# Reshaping a minibinder against a bacterial transglutaminase domain protein

The target is a bacterial transglutaminase domain-containing protein, possibly just one domain of it.

Target sequence: MIHSEYLKAAQDAVAHVKSKVRYRGLNTAGGWIRHPDEVPGKFVARISSKIMGASRSAAYGGSFDAELYIDEVAKLGLESGTGNCSELSAIAFLYLKAKGIAPIEYFGVLRGAWNHAFVVLNRDASVPITDFATWSYQAVVCDPLYDRAADAGHLATWYSRMFPIKETDMWYRLDPA

The site is a mostly helical surface where hydrophobic side chains lie among charged ones. Facing it is a 63-residue minibinder.

Starting binder sequence: DEDEGVKASQFTKRQLKAALRALANFSPKARKVYDRKLKKYGPKKFKTKAVLFETLIEAMRAV

Backbone model:
């Protein structure tokens, strides 16, 4: 599969998520501006945050089931029509995996107070995961929370608060099965 | 406190099950609340919207 096909697949995944999840990022200022009176969605967003926090603790403790996590948060997003980065990226991940898009990874990153989840396509697993300068421009980021489907070469610019990053800042990733 | 203003009627049983199951699968504290409520009410009553909502609220407070 060539780079342009990964980009198209990522674009389609973002569109798919937007078609299934009306209320996106209600735990962010942007979400509040778009949906100021959505009380049930705000509650679901708070549940999502607690699931993510508990899952990070399990990952550092070595008991984390990443496949179950992705399934559960994707189901929550689809059932509720509400999601934060975890749910939106899980829906995108499952969509892309079902279309046979590989290699594919689900990234969870925690750095200080900043945390985020997104999907990466076509990353060369032989290069250091923390050194984004070694990621080829062929890798693609799929980040439906920020409506983003683009070359991973821009990762350090887009998520500047994330860098520099250590492997211990990545609370999990799911390699392609 | 932050769950103030939500009512069980604002959600479906499927939504409550999904949220509660996810919390219990990833939080030992939520799992304890889940198991206690399941034992208290039995499997049939536990799956009612009212009990799922009660359980979810308590699980959220425990996490």
């Amino acid at each position: 599969m060539i780079h342009s096909e990964y980009l198209k697949a990522a674009q389609d995944a973002v569109a798919h998520v937007k078609s299934k999840v009306r209320y996106r990022g209600l735990n962010t200022a942007g979400g509040w501006i778009r949906h100021p009176d959505e009380v049930p969605g705000k509650f679901v967003a708070r549940i999502s945050s607690k699931i993510m926090g508990a899952s990070r603790s399990a990952a550092y403790g070595g008991s984390f089931d990443a496949e179950l996590y992705i399934d559960e948060v994707a189901k929550l997003g689809l059932e509720s029509g509400t999601g934060n980065c975890s749910e939106l990226s899980a829906i995108a991940f499952l969509y892309l995996k079902a279309k046979g898009i590989a290699p594919i990874e689900y990234f969870g990153v925690l750095r200080g107070a900043w945390n985020h989840a997104f999907v990466v396509l076509n990353r060369d697993a032989s290069v250091p995961i923390t050194d984004f300068a070694t990621w080829s421009y062929q890798a693609v980021v799929c980040d439906p929370l920020y409506d983003r489907a683009a070359d991973a070469g821009h990762l350090a610019t887009w998520y500047s608060r994330m860098f520099p990053i250590k492997e211990t800042d990545m609370w999990y990733r799911l390699d392609p099965a | 406190d932050e769950d103030e203003g939500v009512k069980a009627s604002q959600f479906t049983k499927r939504q409550l099950k999904a949220a509660l199951r996810a919390l219990a699968n990833f939080s030992p504290k939520a799992r304890k609340v889940y198991d206690r409520k399941l034992k208290k009410y039995g499997p049939k009553k536990f799956k009612t919207k009212a009990v799922l909502f009660e359980t979810l609220i308590e699980a959220m407070r425990a996490v």

At the outset, the binder's helices 1 and 4 and its opening loop cover target Phe43, Ile47 and Ile51, with salt bridges to target Arg46, Glu72 and Glu79. Every structure and outcome here is a computed prediction, untested by experiment. Mutations are always in the binder, and each design is built on and compared with the best so far, called the template.

1. Problem: Does mutating alanine 22 to aspartate and leucine 23 to phenylalanine enhance predicted affinity? Solution: No, it is greatly diminished. In the template, both helix 1 residues lie against target Ile51, and Leu23 also meets target Lys50. The new design cannot be placed reliably. Burying a charge beside isoleucine is a plausible cost, though the bulkier ring could also be responsible.

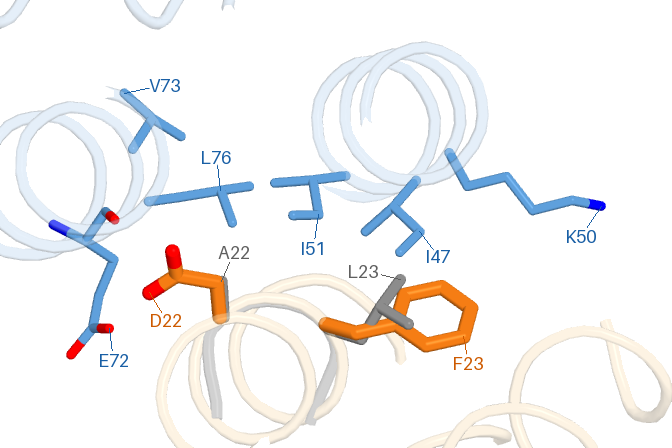
Alanine 22 to aspartate and leucine 23 to phenylalanine, laid onto the template's pose near target Lys50 and Ile51, with old side chains gray, new ones orange and target residues blue. In every panel, a dashed line is a polar contact in that particular model; the description keeps to bonds found in a majority of the models.

2. Problem: Is mutating arginine 14 to histidine and glutamine 15 to lysine predicted to compromise binding? Solution: Yes, binding is compromised. Both originals hold target Glu79 from helix 1, arginine by a salt bridge and glutamine by a hydrogen bond to its backbone. No dependable pose emerges, perhaps because the replacements cannot reproduce that grip.

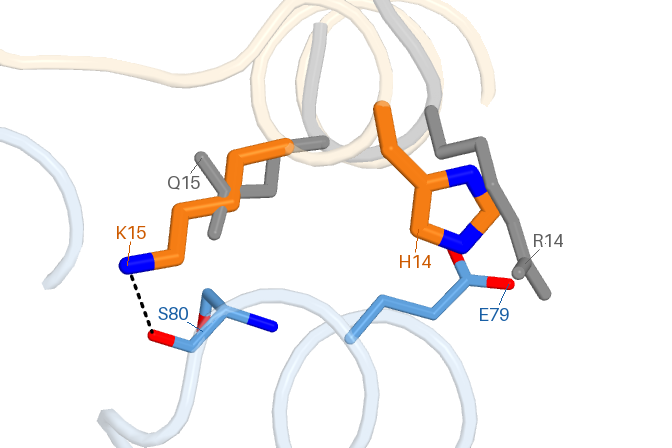
Arginine 14 to histidine and glutamine 15 to lysine, beside target Glu79 and Ser80.

3. Problem: What affinity change is expected from alanine 19 to tyrosine? Solution: An increase, and this design becomes the template. Alanine, on helix 1, touches only target Ile47. Tyrosine also reaches target Val44, Leu76 and Ser80 and hydrogen bonds to Thr82. The ring appears to fill a largely hydrophobic hollow, outweighing the loss of binder Arg14's salt bridge.

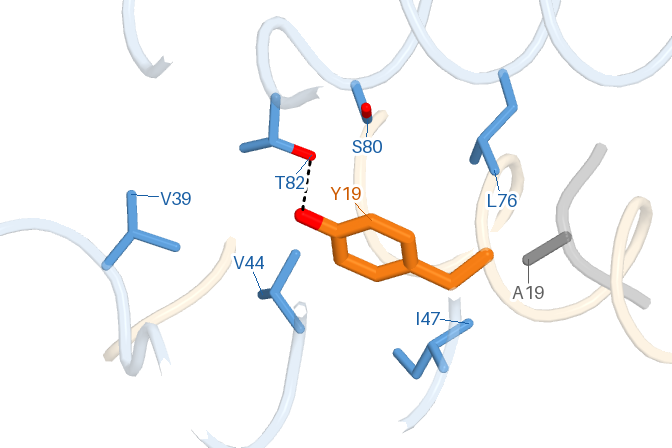
Alanine 19 to tyrosine, among target Val44, Ile47, Leu76, Ser80 and Thr82.

4. Problem: Does valine 63 to threonine enhance modelled affinity over the template? Solution: No, it is comparable, and valine stays. Either side chain rests on target Lys50 from the binder's tail. The two are similar in shape, and the added hydroxyl seems to offer little.

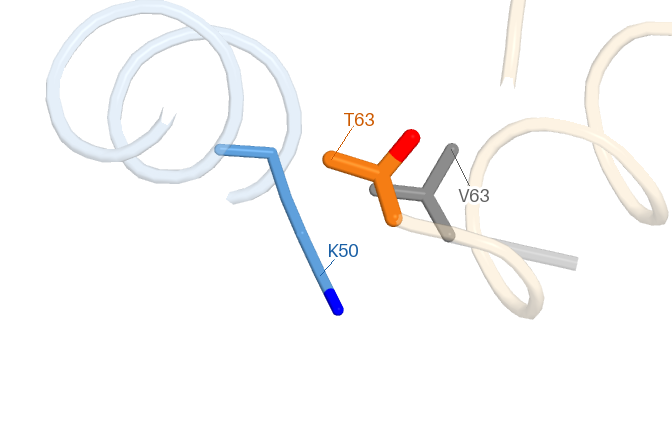
Valine 63 to threonine, next to target Lys50.

5. Problem: Do alanine 18 to serine and methionine 60 to tryptophan compromise predicted binding? Solution: Yes, they weaken it. Alanine sits against target Glu79 and Ser80, whereas serine only grazes Glu79. On helix 4, tryptophan keeps methionine's contacts with target Phe43, Arg46, Ile47 and Lys50, but binder Glu2 loses Arg46 and binder Phe11 loses Phe43. The large ring may displace the opening loop, although neither mutation is tested alone.

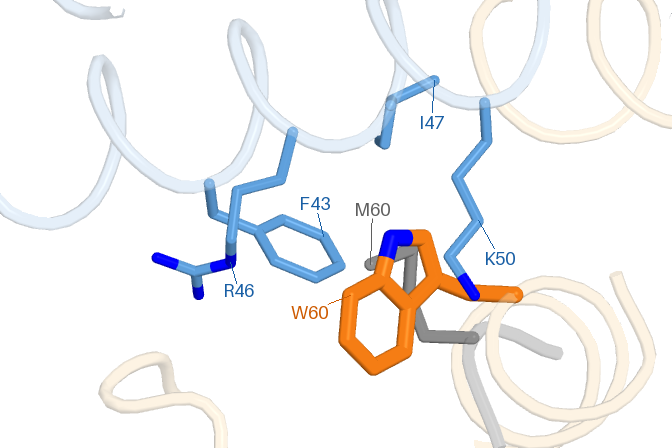
Methionine 60 to tryptophan, with target Phe43, Arg46, Ile47 and Lys50.

6. Problem: What is the expected affinity change for aspartate 3 to phenylalanine with proline 43 to alanine? Solution: A decrease. Binder position 3 touches target Phe43 before and after, while the binder's own position 43, in helix 3, has no lasting target contact either way. The contacts do not explain the drop.

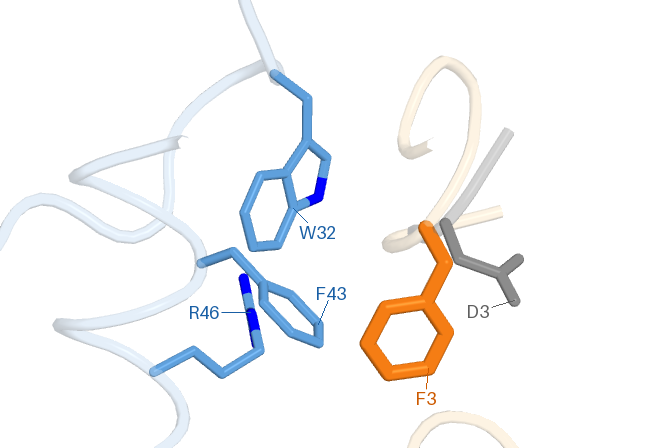
Aspartate 3 to phenylalanine, near target Trp32, Phe43 and Arg46.

7. Problem: Is computed affinity enhanced by phenylalanine 11 to serine and methionine 60 to serine? Solution: No, it is sharply diminished. Binder Phe11 and Met60 both press on target Phe43, one from the opening loop and one from helix 4. With serines there, the binder finds no convincing placement, probably because small polar groups leave that hydrophobic patch uncovered.

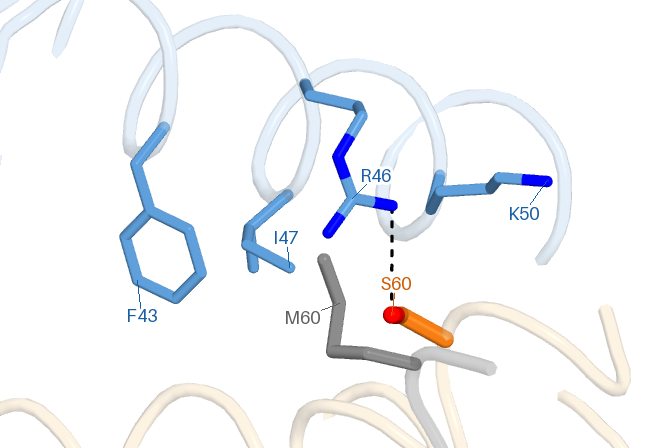
Methionine 60 to serine, facing target Phe43, Arg46, Ile47 and Lys50.

8. Problem: Are alanine 18 to valine and leucine 56 to tryptophan expected to compromise binding? Solution: Yes, severely. In the template, Ala18 meets target Glu79 and Ser80, and Leu56, on helix 4, meets target Phe43. Both mutations add bulk at existing contacts, so crowding is plausible, but the new pose is too uncertain to show it.

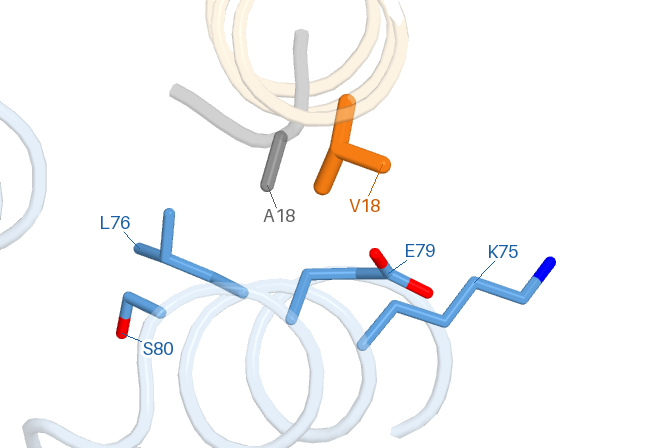
Alanine 18 to valine, near target Lys75, Leu76, Glu79 and Ser80.

9. Problem: How is affinity expected to change with glutamate 2 to proline and aspartate 3 to phenylalanine? Solution: It increases, and both mutations enter the template. Position 2 trades a salt bridge with target Arg46 for contact with target Trp32. Position 3 keeps target Phe43 and adds Trp32. Proline and phenylalanine both sit well against aromatic rings, which may suit this loop better than two acids.

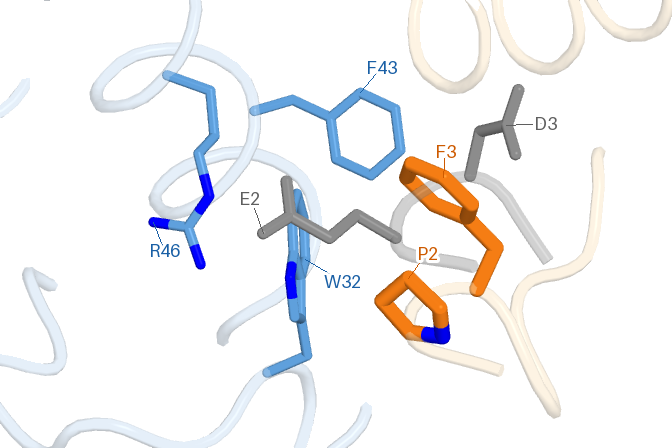
Glutamate 2 to proline and aspartate 3 to phenylalanine, with target Trp32, Phe43 and Arg46.

10. Problem: Does combining phenylalanine 11 to serine with phenylalanine 26 to glutamate enhance predicted affinity? Solution: No, it falls steeply. Binder Phe11 covers target Val39 and Phe43, while Phe26, on helix 1, lies against target Lys50, Ile51, Ala54 and Glu72. No trustworthy pose remains. Losing both rings probably strips away hydrophobic contact, and Glu72 may repel the new glutamate.

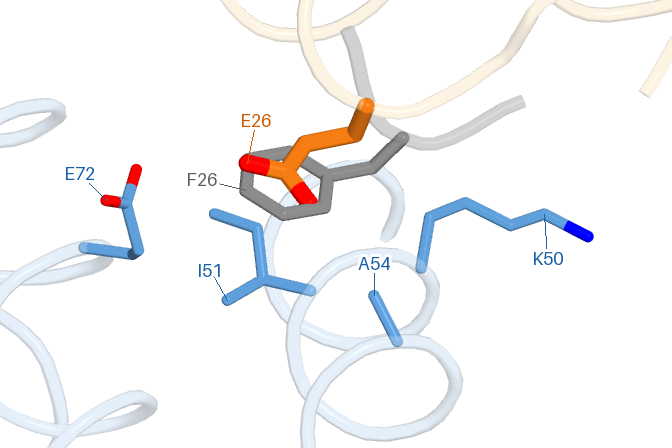
Phenylalanine 26 to glutamate, among target Lys50, Ile51, Ala54 and Glu72.

11. Problem: Do valine 6 to isoleucine and alanine 18 to lysine compromise modelled binding? Solution: Yes, heavily. Loop position 6 keeps target Phe43 but loses Ile33, and position 18 keeps target Glu79 but loses Ser80. Lysine forms no salt bridge with that glutamate, and binder Arg14 loses its hydrogen bonds to the target backbone. The longer side chain may unsettle helix 1, though isoleucine could share the blame.

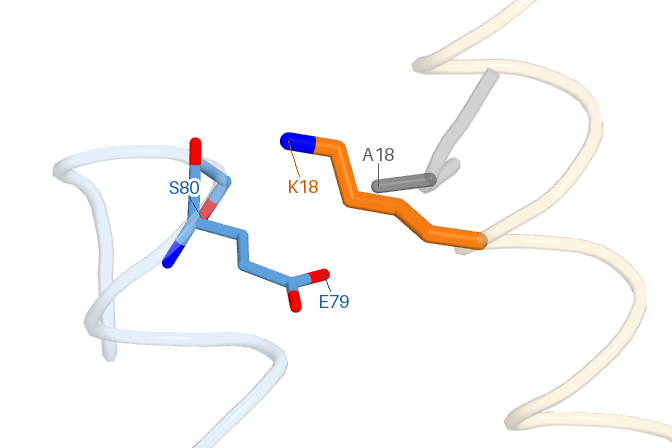
Alanine 18 to lysine, beside target Glu79 and Ser80.

12. Problem: What affinity change is expected from proline 2 to glutamate? Solution: A large decrease. The residue leaves target Trp32 for Arg46, the binder shifts, and its Arg14 lets go of the backbone at target Leu78 and Glu79. Since binder Phe3 remains, this reversal shows that proline matters to the earlier pair, possibly by stiffening the loop.

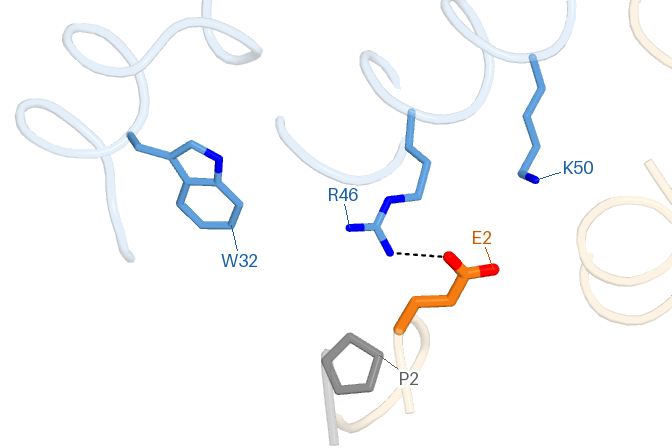
Proline 2 to glutamate, near target Trp32, Arg46 and Lys50.

13. Problem: Does phenylalanine 11 to tyrosine enhance computed affinity? Solution: No, it is much diminished. The ring keeps target Phe43 but moves from Val39 to Pro40, hydrogen bonding to the latter's backbone. Meanwhile binder Arg14 and Gln15 lose their bonds to target Leu78 and Thr82, respectively. Accommodating the hydroxyl seems to cost more than its new bond repays.

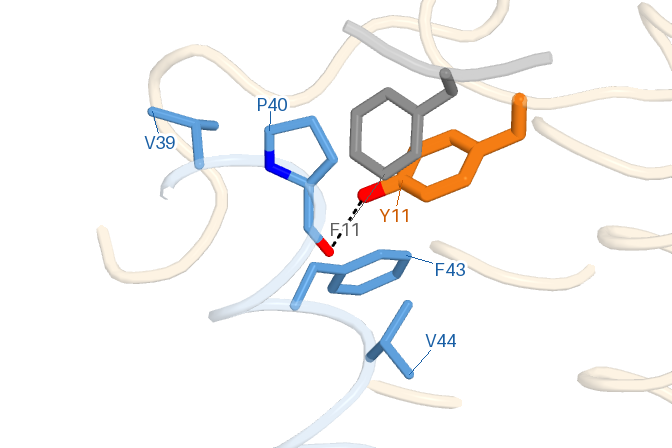
Phenylalanine 11 to tyrosine, with target Val39, Pro40, Phe43 and Val44.

14. Problem: Is predicted binding compromised by phenylalanine 11 to aspartate and alanine 18 to valine? Solution: Yes, badly. The design has no reliable pose. A charge replaces the ring covering target Val39 and Phe43, and a branched side chain replaces the methyl group against target Glu79 and Ser80. Either could account for the loss.

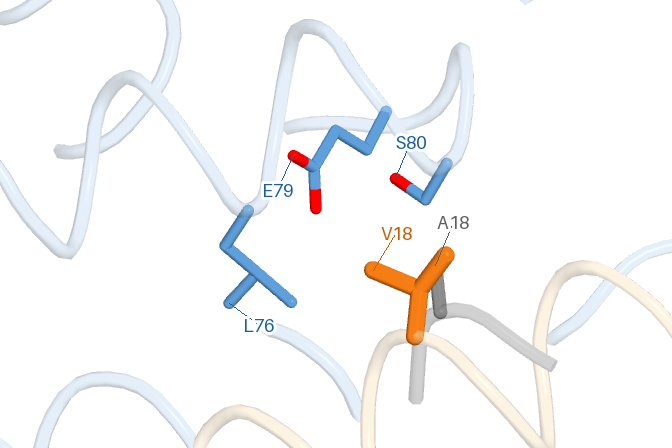
Alanine 18 to valine, facing target Leu76, Glu79 and Ser80.

15. Problem: What is the expected effect on affinity of arginine 21 to tyrosine? Solution: A steep decrease. In the template, this helix 1 arginine forms a salt bridge with target Glu79. Tyrosine finds no consistent partner, and the binder shifts. Binder Arg14 takes over the bridge but gives up its bonds to the target backbone, suggesting that the two arginines do separate jobs.

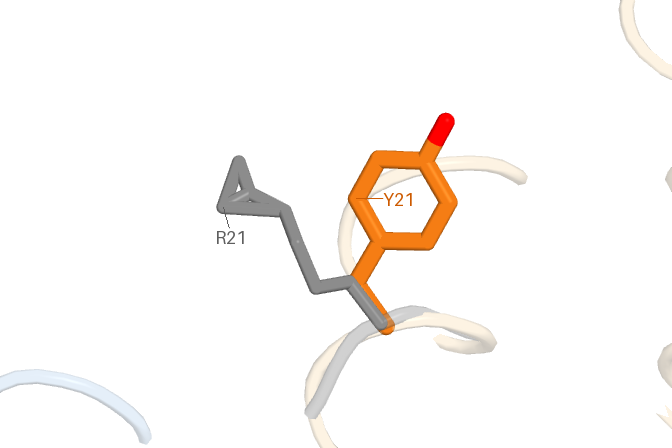
Arginine 21 to tyrosine, with the old binder laid onto the new pose and no target residue close enough to draw.

16. Problem: Does glutamine 15 to serine enhance modelled affinity? Solution: No, it drops far below the template's. Glutamine touches target Pro40 and Ser80 and hydrogen bonds to Thr82. With serine, the binder's placement becomes uncertain. Serine is polar too, but probably too short to span the gap.

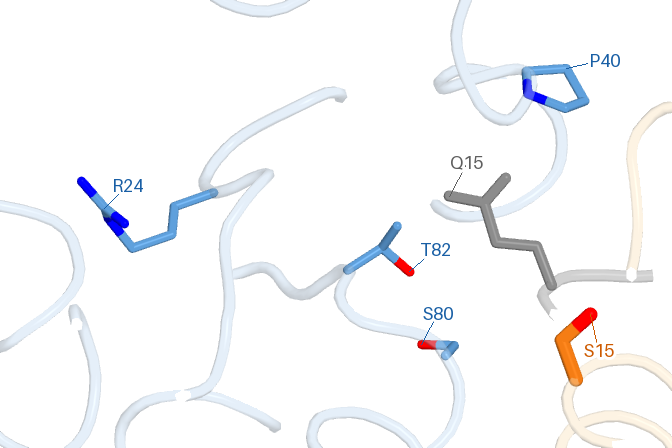
Glutamine 15 to serine, near target Pro40, Ser80 and Thr82.

17. Problem: Is glutamine 15 to valine predicted to compromise binding? Solution: Yes, greatly. Valine keeps target Ser80 but loses Pro40 and the bond to Thr82, and neighbouring binder Arg14 loses its bond to target Leu78. Together with the serine result, this suggests that position 15 needs both reach and a polar tip.

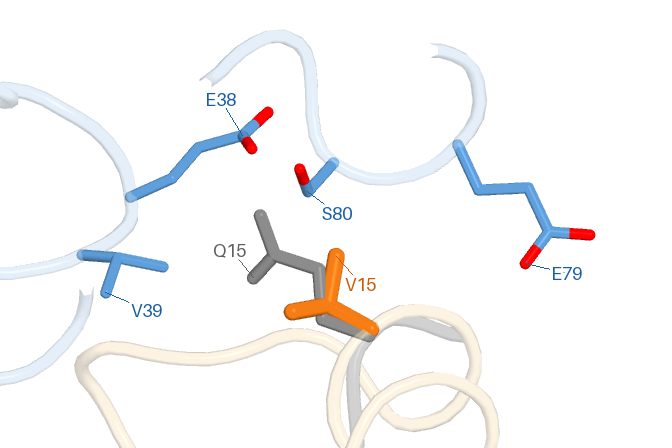
Glutamine 15 to valine, with the old binder laid onto the new pose, near target Val39, Glu79 and Ser80.

18. Problem: What affinity change is expected from tyrosine 19 to phenylalanine with isoleucine 57 to methionine? Solution: An increase, and both are carried forward. Position 19 loses a hydrogen bond to the backbone of target Pro40 but still touches Pro40, Phe43, Val44, Ile47, Leu76 and Ser80. Position 57, on helix 4, meets target Phe43 either way. The hydroxyl looks dispensable, though the gain cannot be assigned to either mutation alone.

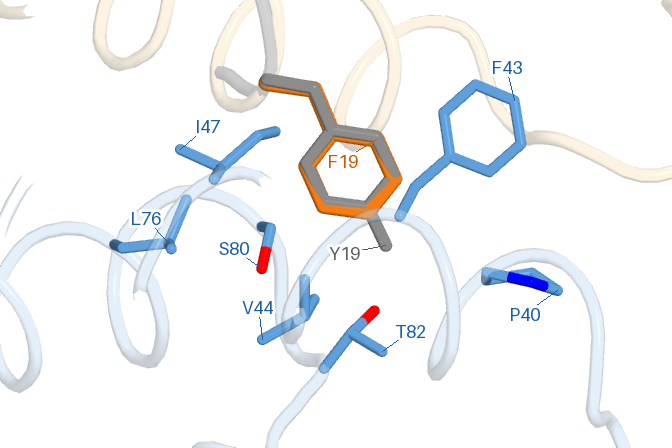
Tyrosine 19 to phenylalanine, among target Pro40, Phe43, Val44, Ile47, Leu76 and Ser80.

19. Problem: Do arginine 14 to methionine and methionine 60 to isoleucine enhance predicted affinity? Solution: No, it is comparable, and the template stands. Methionine 14 only brushes target Glu79 and Ser80, without arginine's bonds to the backbone of Leu78 and Glu79. Isoleucine 60 keeps target Phe43 and Arg46. Those bonds may matter less than earlier losses suggest, or isoleucine may compensate.

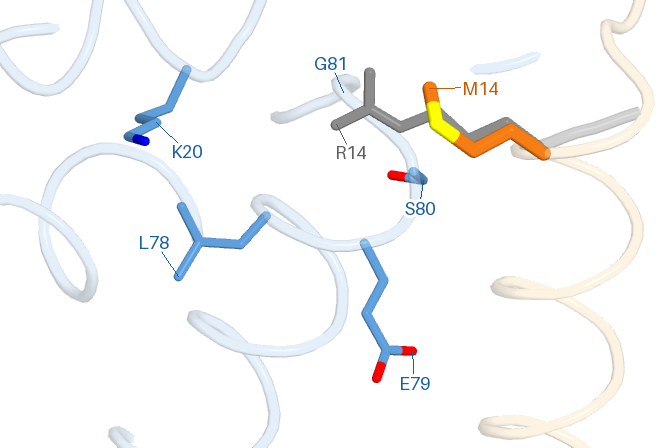
Arginine 14 to methionine, beside target Leu78, Glu79 and Ser80.

The best design overall is design 18, with a confidently modelled interface and far better predicted binding than the start. It carries glutamate 2 to proline, aspartate 3 to phenylalanine, alanine 19 to phenylalanine (by way of tyrosine) and isoleucine 57 to methionine.

Final binder sequence: DPFEGVKASQFTKRQLKAFLRALANFSPKARKVYDRKLKKYGPKKFKTKAVLFETLMEAMRAV

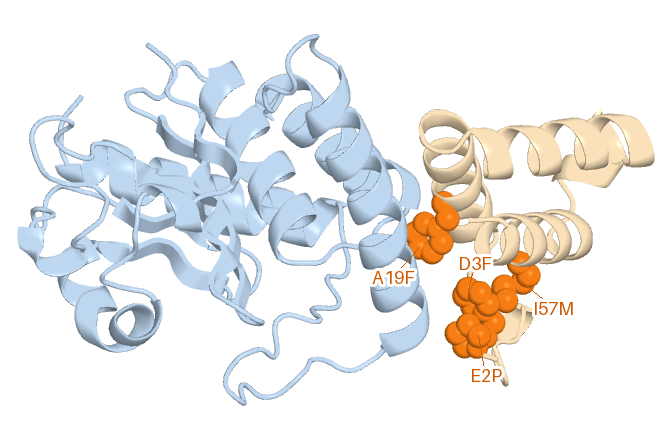
The whole final complex, with the target pale blue, the binder pale orange and side chains that differ from the start as orange spheres.

So what does this target want? The predictions favor hydrophobic cover around target Phe43, supplied by binder Phe3, Val6 and Phe11 in the loop and Leu56, Met57 and Met60 on helix 4. They favor an aromatic ring at binder position 19, among target Val44, Ile47 and Leu76, while binder Leu23 and Phe26 extend the cover across target Ile47 and Ile51. Proline is preferred to glutamate at position 2 alongside Phe3, although its contact with target Trp32 does not persist in the final model.

At the polar edge, the predictions favor glutamine at binder position 15, reaching target Thr82, and arginine at 21, pairing with target Glu79. Alanine looks safest at 18, though its replacements all come paired with other mutations. Binder positions 14 and 63 appear more forgiving.

The changes to avoid, by these predictions, are polar or charged groups on the hydrophobic face, even one hydroxyl on binder Phe11, and shorter side chains at position 15. Tryptophan at 56 or 60 also appears only in designs that fare worse.